# Replacing interface residues in a nanobody against CyaY

The target is CyaY, an iron-sulfur cluster assembly protein from a Betaproteobacteria bacterium.

Target sequence: MPKSVAPMIEESAFIALTDRVLDTIGAALDASESDLDWSENDGVLTIECADGSRIIVNRHMPNRELWVAAKSGGFHFRAEGGAWRDTKSGEELATALERLLQTQGGVVVHLPPLPVGKST

Starting nanobody, 118 residues: EVQLLESGGGEVQPGGSLRLSCAASGFTVSSAFMHWYRQAPGKQREWVSTIFTDGFIMYAESVKGRFTISRDNAKNTLYLQMSSLRAEDTAVYYCARTGSRSRGKAVWGQGTLVTVKP

Here is the predicted structure of the unmutated complex.
């Protein structure tokens, strides 16, 4: 008899959810006054900063996480309690990205709430 | 050329309703991410709602349950149905279009004023 593993979101559902999160970030960048180029491909959002560095947000399927790579370090986020939380610090993902966009990207971007489920 | 034109703003009493329209030209509303933003006097422009190309919808917490975004592809028009309006909803409302896979600067309408009077 197969055991039910209720805590882990299904792979296809996680792909859909995280695609929505990445789409939301890209749309917010376009709606802002920032000039940063960005692109999304296969679960990887790449933001090009003026100094030639990047901020990268990517899906990590094995851990069901969103990972952020920036000059200041790597950060891992899980969808818990209605928010994407840094697995170490507890910082909310949109807050972290706004901080990184300012400190590394030199821009002020206000992100909408990032999806954590079917609707926010 | 891509253009957006908002309409439907006006004065309304608290608890009242309005429907905003955003007529699009130069593209199909279902082919892009469509948004409503608002800007109250002296404040930064604030995100209100988004409808994605696949029909997924998001709302700001402050409007959830009171506002409904929709689109009519035959009329190429985006809508915002607003109900249970409050004084803090007073703002100029803007519709916007953004791309989906890479940088594409937002296209904004001129805005339509909503005033919620005591």
């Amino acid at each position: 008899m197969p055991k039910s593993v209720a805590p882990m979101i299904e792979e296809s559902a996680f792909i859909a959810l995280t695609d929505r999160v990445l789409d939301t970030i890209g749309a917010a960048l376009d709606a802002s006054e920032s000039d940063l180029d960005w692109s999304e491909n296969d679960g990887v959002l790449t933001i090009e900063c003026a100094d030639g560095s990047r901020i990268i947000v990517n899906r990590h399927m094995p851990n069901r996480e969103l990972w952020v790579a920036a000059k200041s370090g790597g950060f891992h986020f899980r969808a818990e309690g209605g928010a994407w939380r840094d697995t170490k610090s507890g910082e909310e993902l949109a807050t972290a990205l706004e901080r990184l966009l300012q400190t590394q990207g030199g821009v002020v971007v206000h992100l909408p709430p990032l999806p954590v489920g079917k609707s926010t | 050329e891509v253009q957006l034109l908002e309409s439907g703003g006006g004065e309304v009493q608290p608890g009242g309703s309005l429907r905003l329209s955003c007529a699009a030209s130069g593209f199909t509303v279902s082919s892009a991410f469509m948004h409503w933003y608002r800007q109250a006097p002296g404040k930064q422009r604030e995100w209100v709602s988004t409808i994605f190309t696949d029909g997924f919808i998001m709302y700001a917490e402050s409007v959830k349950g009171r506002f409904t975004i929709s689109r009519d592809n035959a009329k190429n028009t985006l809508y915002l149905q607003m109900s249970s309006l409050r004084a803090e909803d007073t703002a100029v409302y803007y519709c916007a279009r953004t791309g989906s896979r890479s940088r594409g600067k937002a296209v904004w309408g001129q805005g339509t004023l909503v005033t919620v009077k005591p």

The site on CyaY spans a helix (Arg20 to Ala31), an acidic loop and strand (Ser34 to Glu40), and a proline-rich stretch near the C-terminus. Numbering is sequential along each chain and follows no antibody scheme.

All structures and outcomes here are computed predictions, so real binding may differ. Each variant is built on and compared with the reference, the best design so far.

## 1. p.Phe33Arg and p.Lys105Glu

Phe33 in CDR1 rests against target Asp23, while Lys105 in CDR3 grazes target Asp30, Ser34 and Asp35. The variant ranks far worse. Arg33 gains a salt bridge to target Asp23, but Glu105 finds no lasting partner. Lost aromatic packing or repulsion from the acidic loop may outweigh the gain.

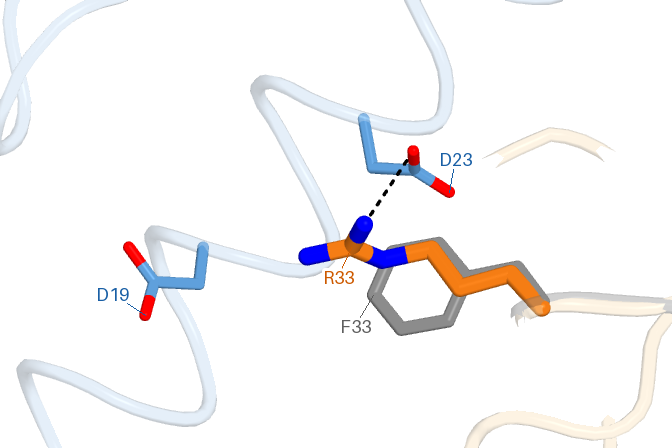
p.Phe33Arg near target Asp19 and Asp23 (blue), with the old side chain (gray) overlaid on the pose of the new (orange). Only one of the repeated predictions is pictured each time, with dashes for its possible hydrogen bonds; only those that persist from model to model count as bonds in the text.

## 2. p.Arg103Ile and p.Ala106Arg

In CDR3, Arg103 forms salt bridges with target Asp35 and Asp37 and pairs backbones with target Trp38. Ala106 pairs likewise with target Asp30. Replacing both ranks far worse, and no reliable pose emerges. Isoleucine may fit the strand pairing poorly, or arginine may crowd the helix.

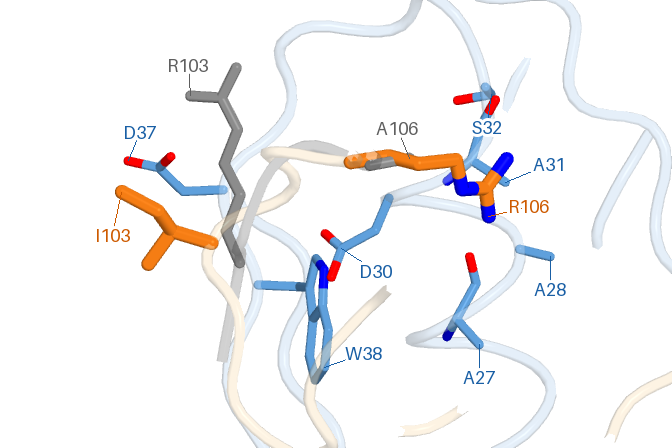
p.Arg103Ile and p.Ala106Arg laid onto the reference pose, near target Asp30, Asp37 and Trp38.

## 3. p.Arg101Lys and p.Ala106Ser

Arg101 in CDR3 holds target Glu40 through backbone pairing and a salt bridge, and Ala106 bonds to the backbone of target Asp30. This combination ranks worse. Lys101 preserves arginine's interactions, whereas Ser106 trades backbone pairing for a side-chain hydrogen bond, possibly a poorer anchor.

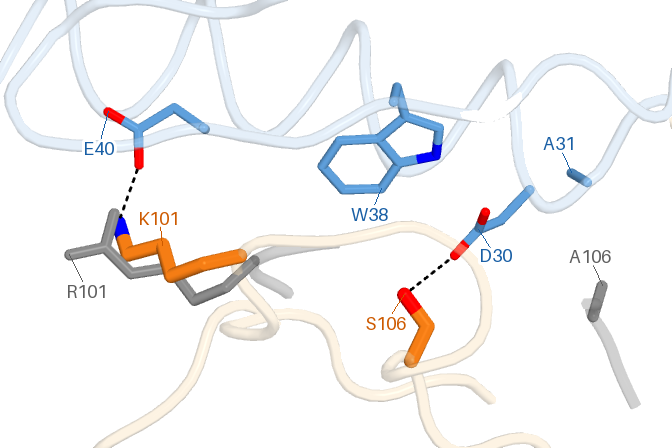
p.Arg101Lys and p.Ala106Ser with target Asp30 and Glu40.

## 4. p.Thr98Asn and p.Ser102Tyr

Within CDR3, Thr98 sits against target Ala27 and Asp30, and Ser102 against target Ser39. The result ranks far worse and cannot be placed with confidence. Asparagine lacks the methyl group that probably suits the helix surface, although tyrosine's bulk could also contribute.

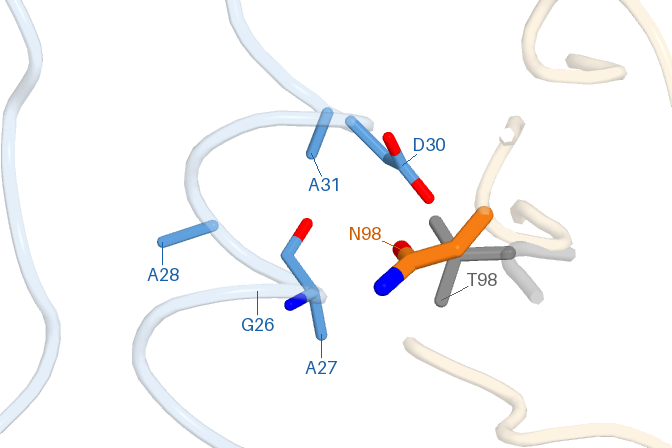
p.Thr98Asn laid onto the reference pose, near target Ala27 and Asp30.

## 5. p.Met58Phe, p.Thr98Asp and p.Arg101Ser

Met58 in CDR2 lies on target Pro112 and Pro115, Thr98 meets the helix, and Arg101 holds target Glu40. Together the replacements rank far worse. The pose is uncertain, but bringing a carboxylate toward target Asp30 while removing a positive charge plausibly suits this acidic surface badly.

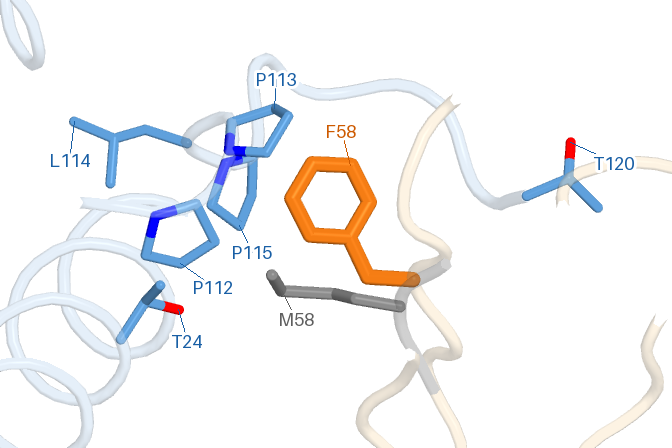
p.Met58Phe with target Pro112, Pro113 and Pro115.

## 6. p.Ser31Lys and p.Arg103Thr

Ser31 in CDR1 has no stable contact, whereas Arg103 grips target Asp35, Asp37 and Trp38. This variant ranks far worse, with no dependable pose. Suspicion falls on binder position 103, where threonine, like isoleucine, branches close to the backbone.

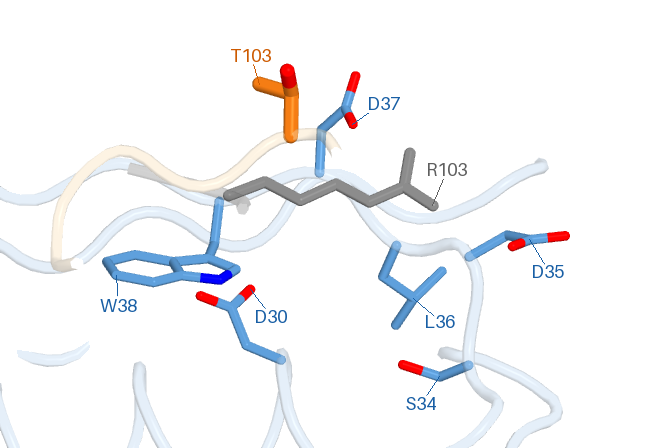
p.Arg103Thr laid onto the reference pose, near target Asp35, Asp37 and Trp38.

## 7. p.Phe52Tyr and p.Phe56Gln

These CDR2 rings cover the helix, Phe52 at target Asp23 and Thr24, and Phe56 at target Arg20. The more polar pair ranks worse. Tyr52 hydrogen-bonds to target Thr24 and Gln56 to target Arg20, but the nanobody shifts and its Arg101 loses backbone pairing. The new bonds may come at the expense of CDR3's fit.

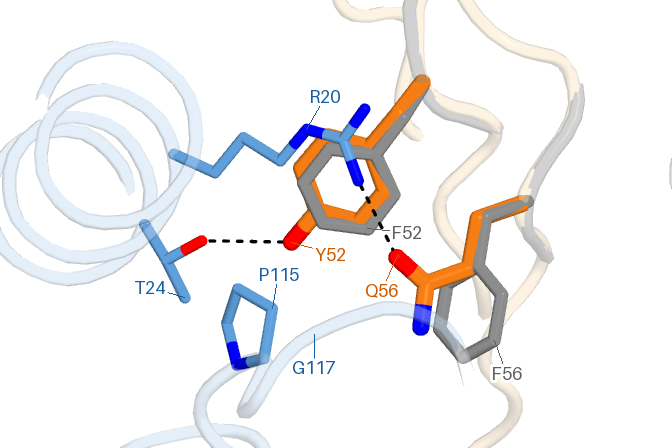
p.Phe52Tyr and p.Phe56Gln near target Arg20 and Thr24, with the reference overlaid.

## 8. p.Thr98Ser and p.Ser102Arg

Thr98 contacts target Ala27 and Asp30, and Ser102 touches target Ser39. Against the reference, the variant ranks far worse. In an altered pose, Arg102 pairs backbones with target Glu40, while Ser98 only skims the helix. Losing threonine's methyl group probably loosens the packing there.

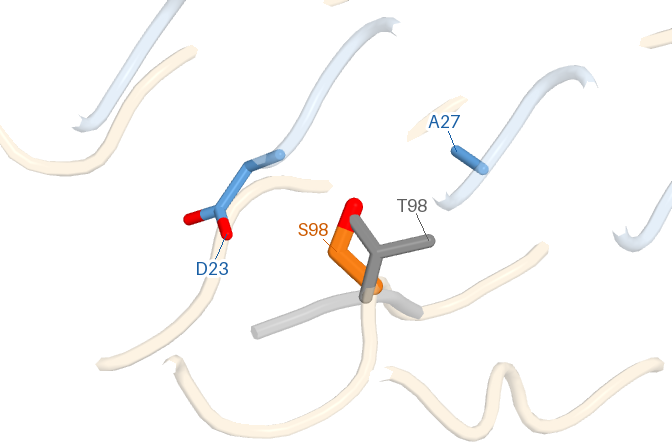
p.Thr98Ser near target Asp23 and Ala27, with the reference overlaid.

## 9. p.Gly99Tyr and p.Arg101Phe

Gly99 in CDR3 scarcely reaches target Asp30, while Arg101 is bonded to target Glu40. With both made aromatic, the design ranks worse. The nanobody moves, and neither ring makes more than glancing contact. The lost bonds to target Glu40 are a likely cost.

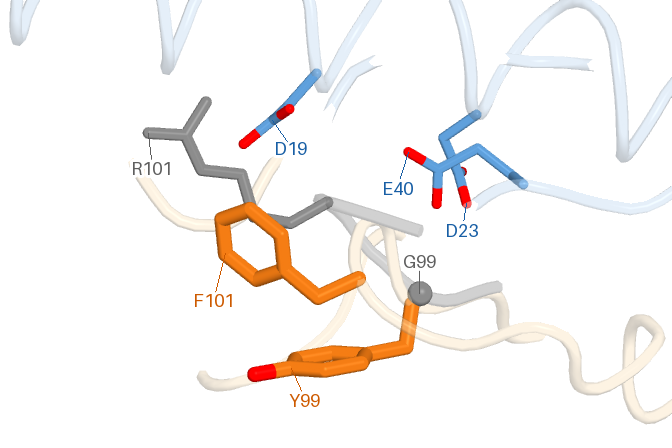
p.Gly99Tyr and p.Arg101Phe near target Asp19, Asp23 and Glu40, with the reference overlaid.

## 10. p.Phe56Tyr and p.Ala106Tyr

Phe56 leans on target Arg20, and Ala106 pairs backbones with target Asp30. The double replacement ranks far worse. Tyr56 reaches target Gly117 to Ser119, and Tyr106 lies along the helix, bonding to target Asp23. However, the pose changes and the backbone pairing disappears, suggesting that the added contacts displace a better arrangement.

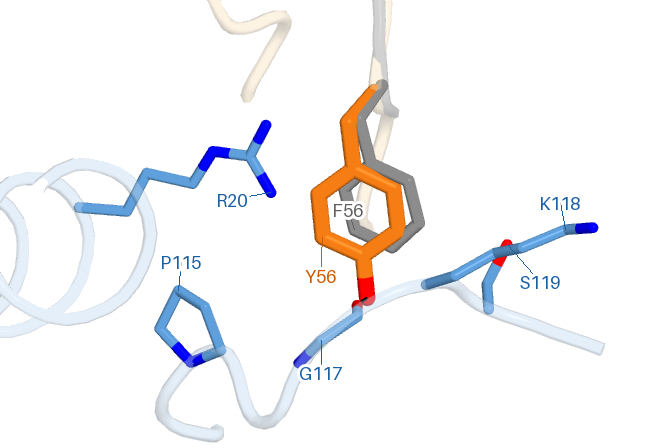
p.Phe56Tyr near target Arg20 and Gly117 to Ser119, with the reference overlaid.

## 11. p.Phe52Glu, p.Tyr59Thr and p.Ser102Asn

Phe52 covers target Asp23 and Thr24, Tyr59 in CDR2 has no persistent contact, and Ser102 meets target Ser39. This set ranks far worse and yields no trustworthy pose. Exchanging a ring for a negative charge beside target Asp23 is one plausible cause.

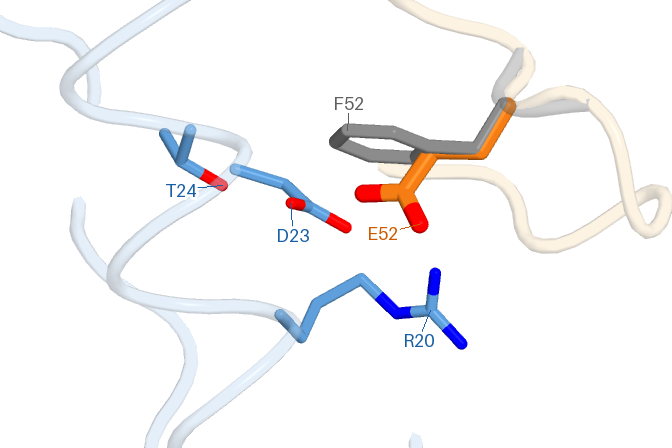
p.Phe52Glu laid onto the reference pose, near target Arg20, Asp23 and Thr24.

## 12. p.Ser100Ile and p.Ser102Lys

Ser100 in CDR3 brushes target Asp23, Trp38 and Glu40, and Ser102 rests on target Ser39. The variant ranks better and becomes the reference. Ile100 only grazes target Trp38 and Lys102 stays on target Ser39, so contacts do not explain the gain. Lysine's charge may complement the surrounding acids.

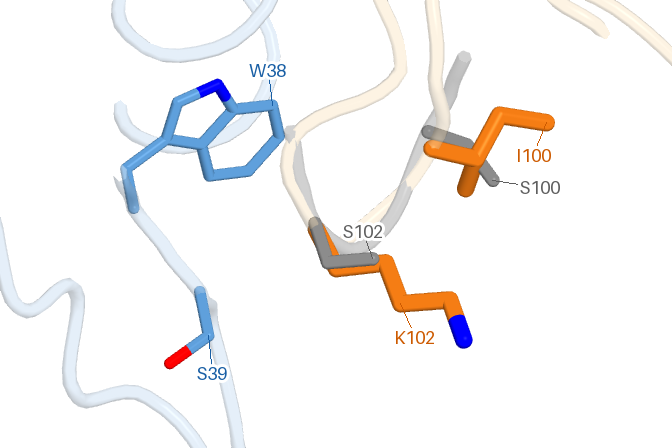
p.Ser100Ile and p.Ser102Lys with target Trp38 and Ser39.

## 13. p.Lys102Trp and p.Lys105Asn

In the new reference, Lys102 touches target Ser39 and Lys105 forms a salt bridge with target Asp35. Without these lysines, the design ranks worse. Both new side chains make only marginal contact, and binder Ala106 loses its backbone pairing. This is consistent with positive charge helping to seat CDR3.

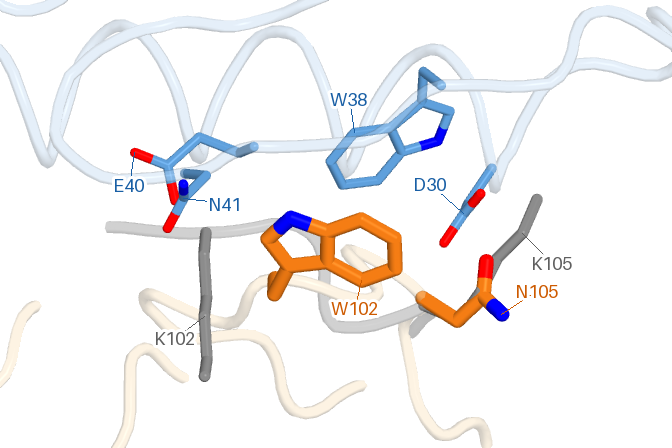
p.Lys102Trp and p.Lys105Asn near target Asp30, Trp38 and Glu40, with the reference overlaid.

## 14. p.Ile100Pro and p.Arg103Ser

Ile100 lightly touches target Trp38. Arg103 pairs backbones with that residue and forms a salt bridge with target Asp35. This pair ranks better, and both replacements carry forward.

Ser103 gives up the salt bridge but retains the pairing, adding hydrogen bonds to target Asp37 and the Trp38 backbone. Charge is thus apparently dispensable at this position. Pro100 still makes little contact and may instead stiffen the loop.

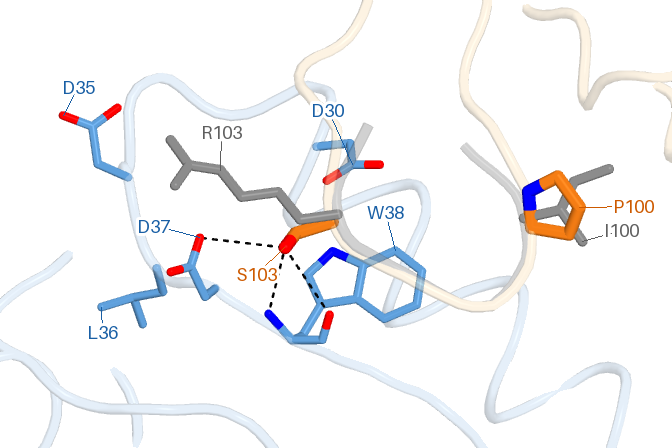
p.Ile100Pro and p.Arg103Ser with target Asp35, Asp37 and Trp38.

## 15. p.Phe52Asp and p.Arg101Ser

Phe52 now spans target Arg20, Asp23 and Thr24, while Arg101 pairs backbones with target Glu40. The resulting design ranks worse. Asp52 forms a salt bridge with target Arg20, but binder Asp54 loses its own, so the ring seems to be sacrificed for little return. Ser101 also fails to keep the backbone pairing.

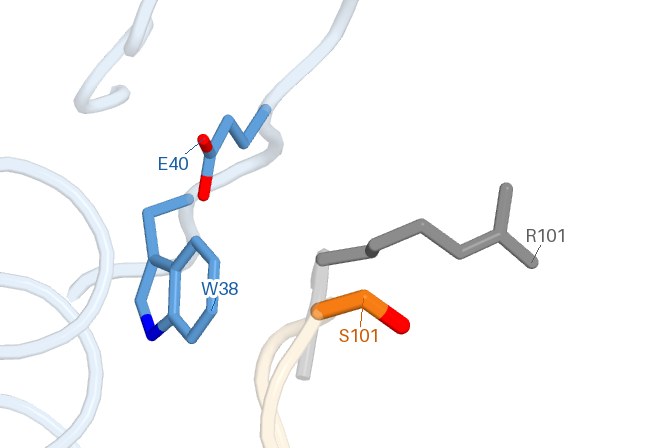
p.Arg101Ser with target Trp38 and Glu40.

## 16. p.Thr98Lys and p.Gly104Asn

Thr98 nestles against target Ala27 and Asp30, and the backbone of Gly104 in CDR3 bonds to that same aspartate. These replacements rank far worse, leaving the pose unresolved. Space beside the helix may be too tight for the larger side chains, even with lysine's complementary charge.

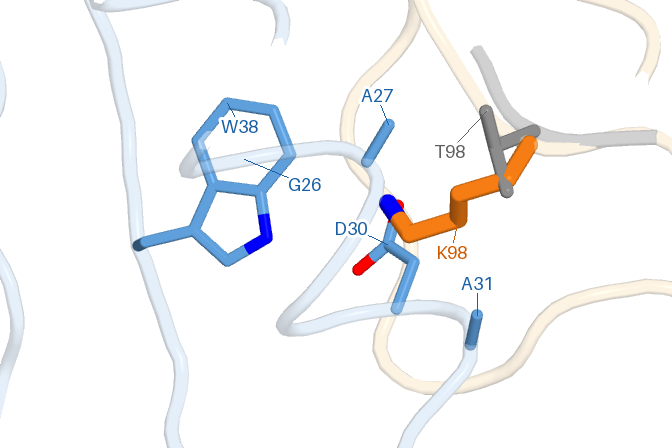
p.Thr98Lys laid onto the reference pose, near target Ala27 and Asp30.

## 17. p.Gly99Tyr, p.Ser103Arg and p.Gly104Ala

Gly99 skims target Asp30 and Trp38, Ser103 bonds to target Asp37 and Trp38, and Gly104 bonds to target Asp30. The variant ranks better and takes over as the reference.

The restored Arg103 keeps the strand pairing, forms a salt bridge with target Asp30 and bonds to the backbones of target Leu29 and Ser34. Ala104 preserves glycine's bond, while Tyr99 hardly engages the target. Replacing the glycines may steady the loop, though no single replacement can be credited.

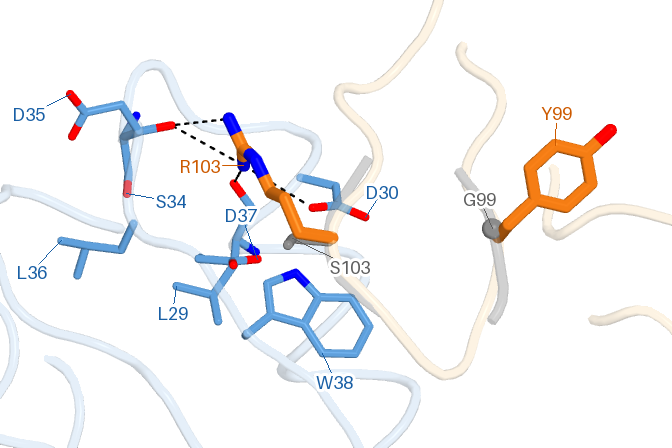
p.Ser103Arg and p.Gly99Tyr with target Leu29, Asp30, Ser34 and Trp38.

## The resulting design and what CyaY favors

Variant 17 is the best overall, ranking far better than the start with a confidently predicted interface. Its net replacements are p.Gly99Tyr, p.Ser100Pro, p.Ser102Lys and p.Gly104Ala, all in CDR3.

Final sequence: EVQLLESGGGEVQPGGSLRLSCAASGFTVSSAFMHWYRQAPGKQREWVSTIFTDGFIMYAESVKGRFTISRDNAKNTLYLQMSSLRAEDTAVYYCARTYPRKRAKAVWGQGTLVTVKP

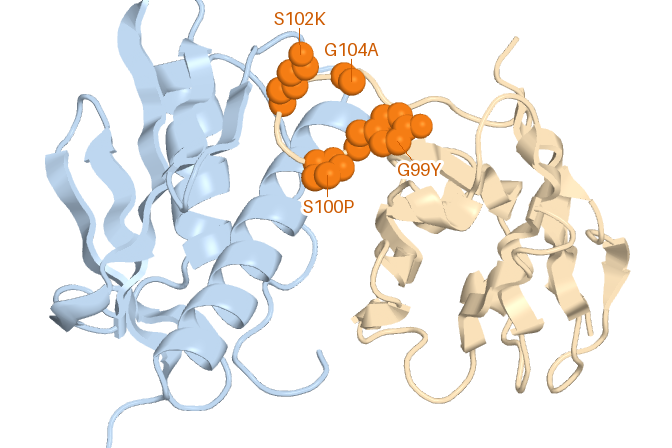
The final complex, with CyaY pale blue, the nanobody pale orange and side chains that differ from the start as orange spheres.

The predictions favor a positively charged, probably less flexible CDR3 anchored through its backbone: Arg101 to target Glu40, Arg103 to target Trp38, and Ala104 and Ala106 to target Asp30. On the binder, they prefer threonine at 98, arginine at 101, lysines at 102 and 105, and small residues at 104 and 106. Position 103 accepts arginine or serine.

Elsewhere, the favored designs keep Phe33, Phe52 and Phe56 on the helix and Asp54 paired with target Arg20. Binder Trp47 and Met58 cover the target's prolines, while framework Tyr37 and Trp108 meet target Ala31.

Because replacements always come in groups, the warnings are inferences. The predictions discourage acids at binder positions 52, 98 and 105, beta-branched residues at 103, bulk at 106, and new side-chain contacts that cost the backbone pairing.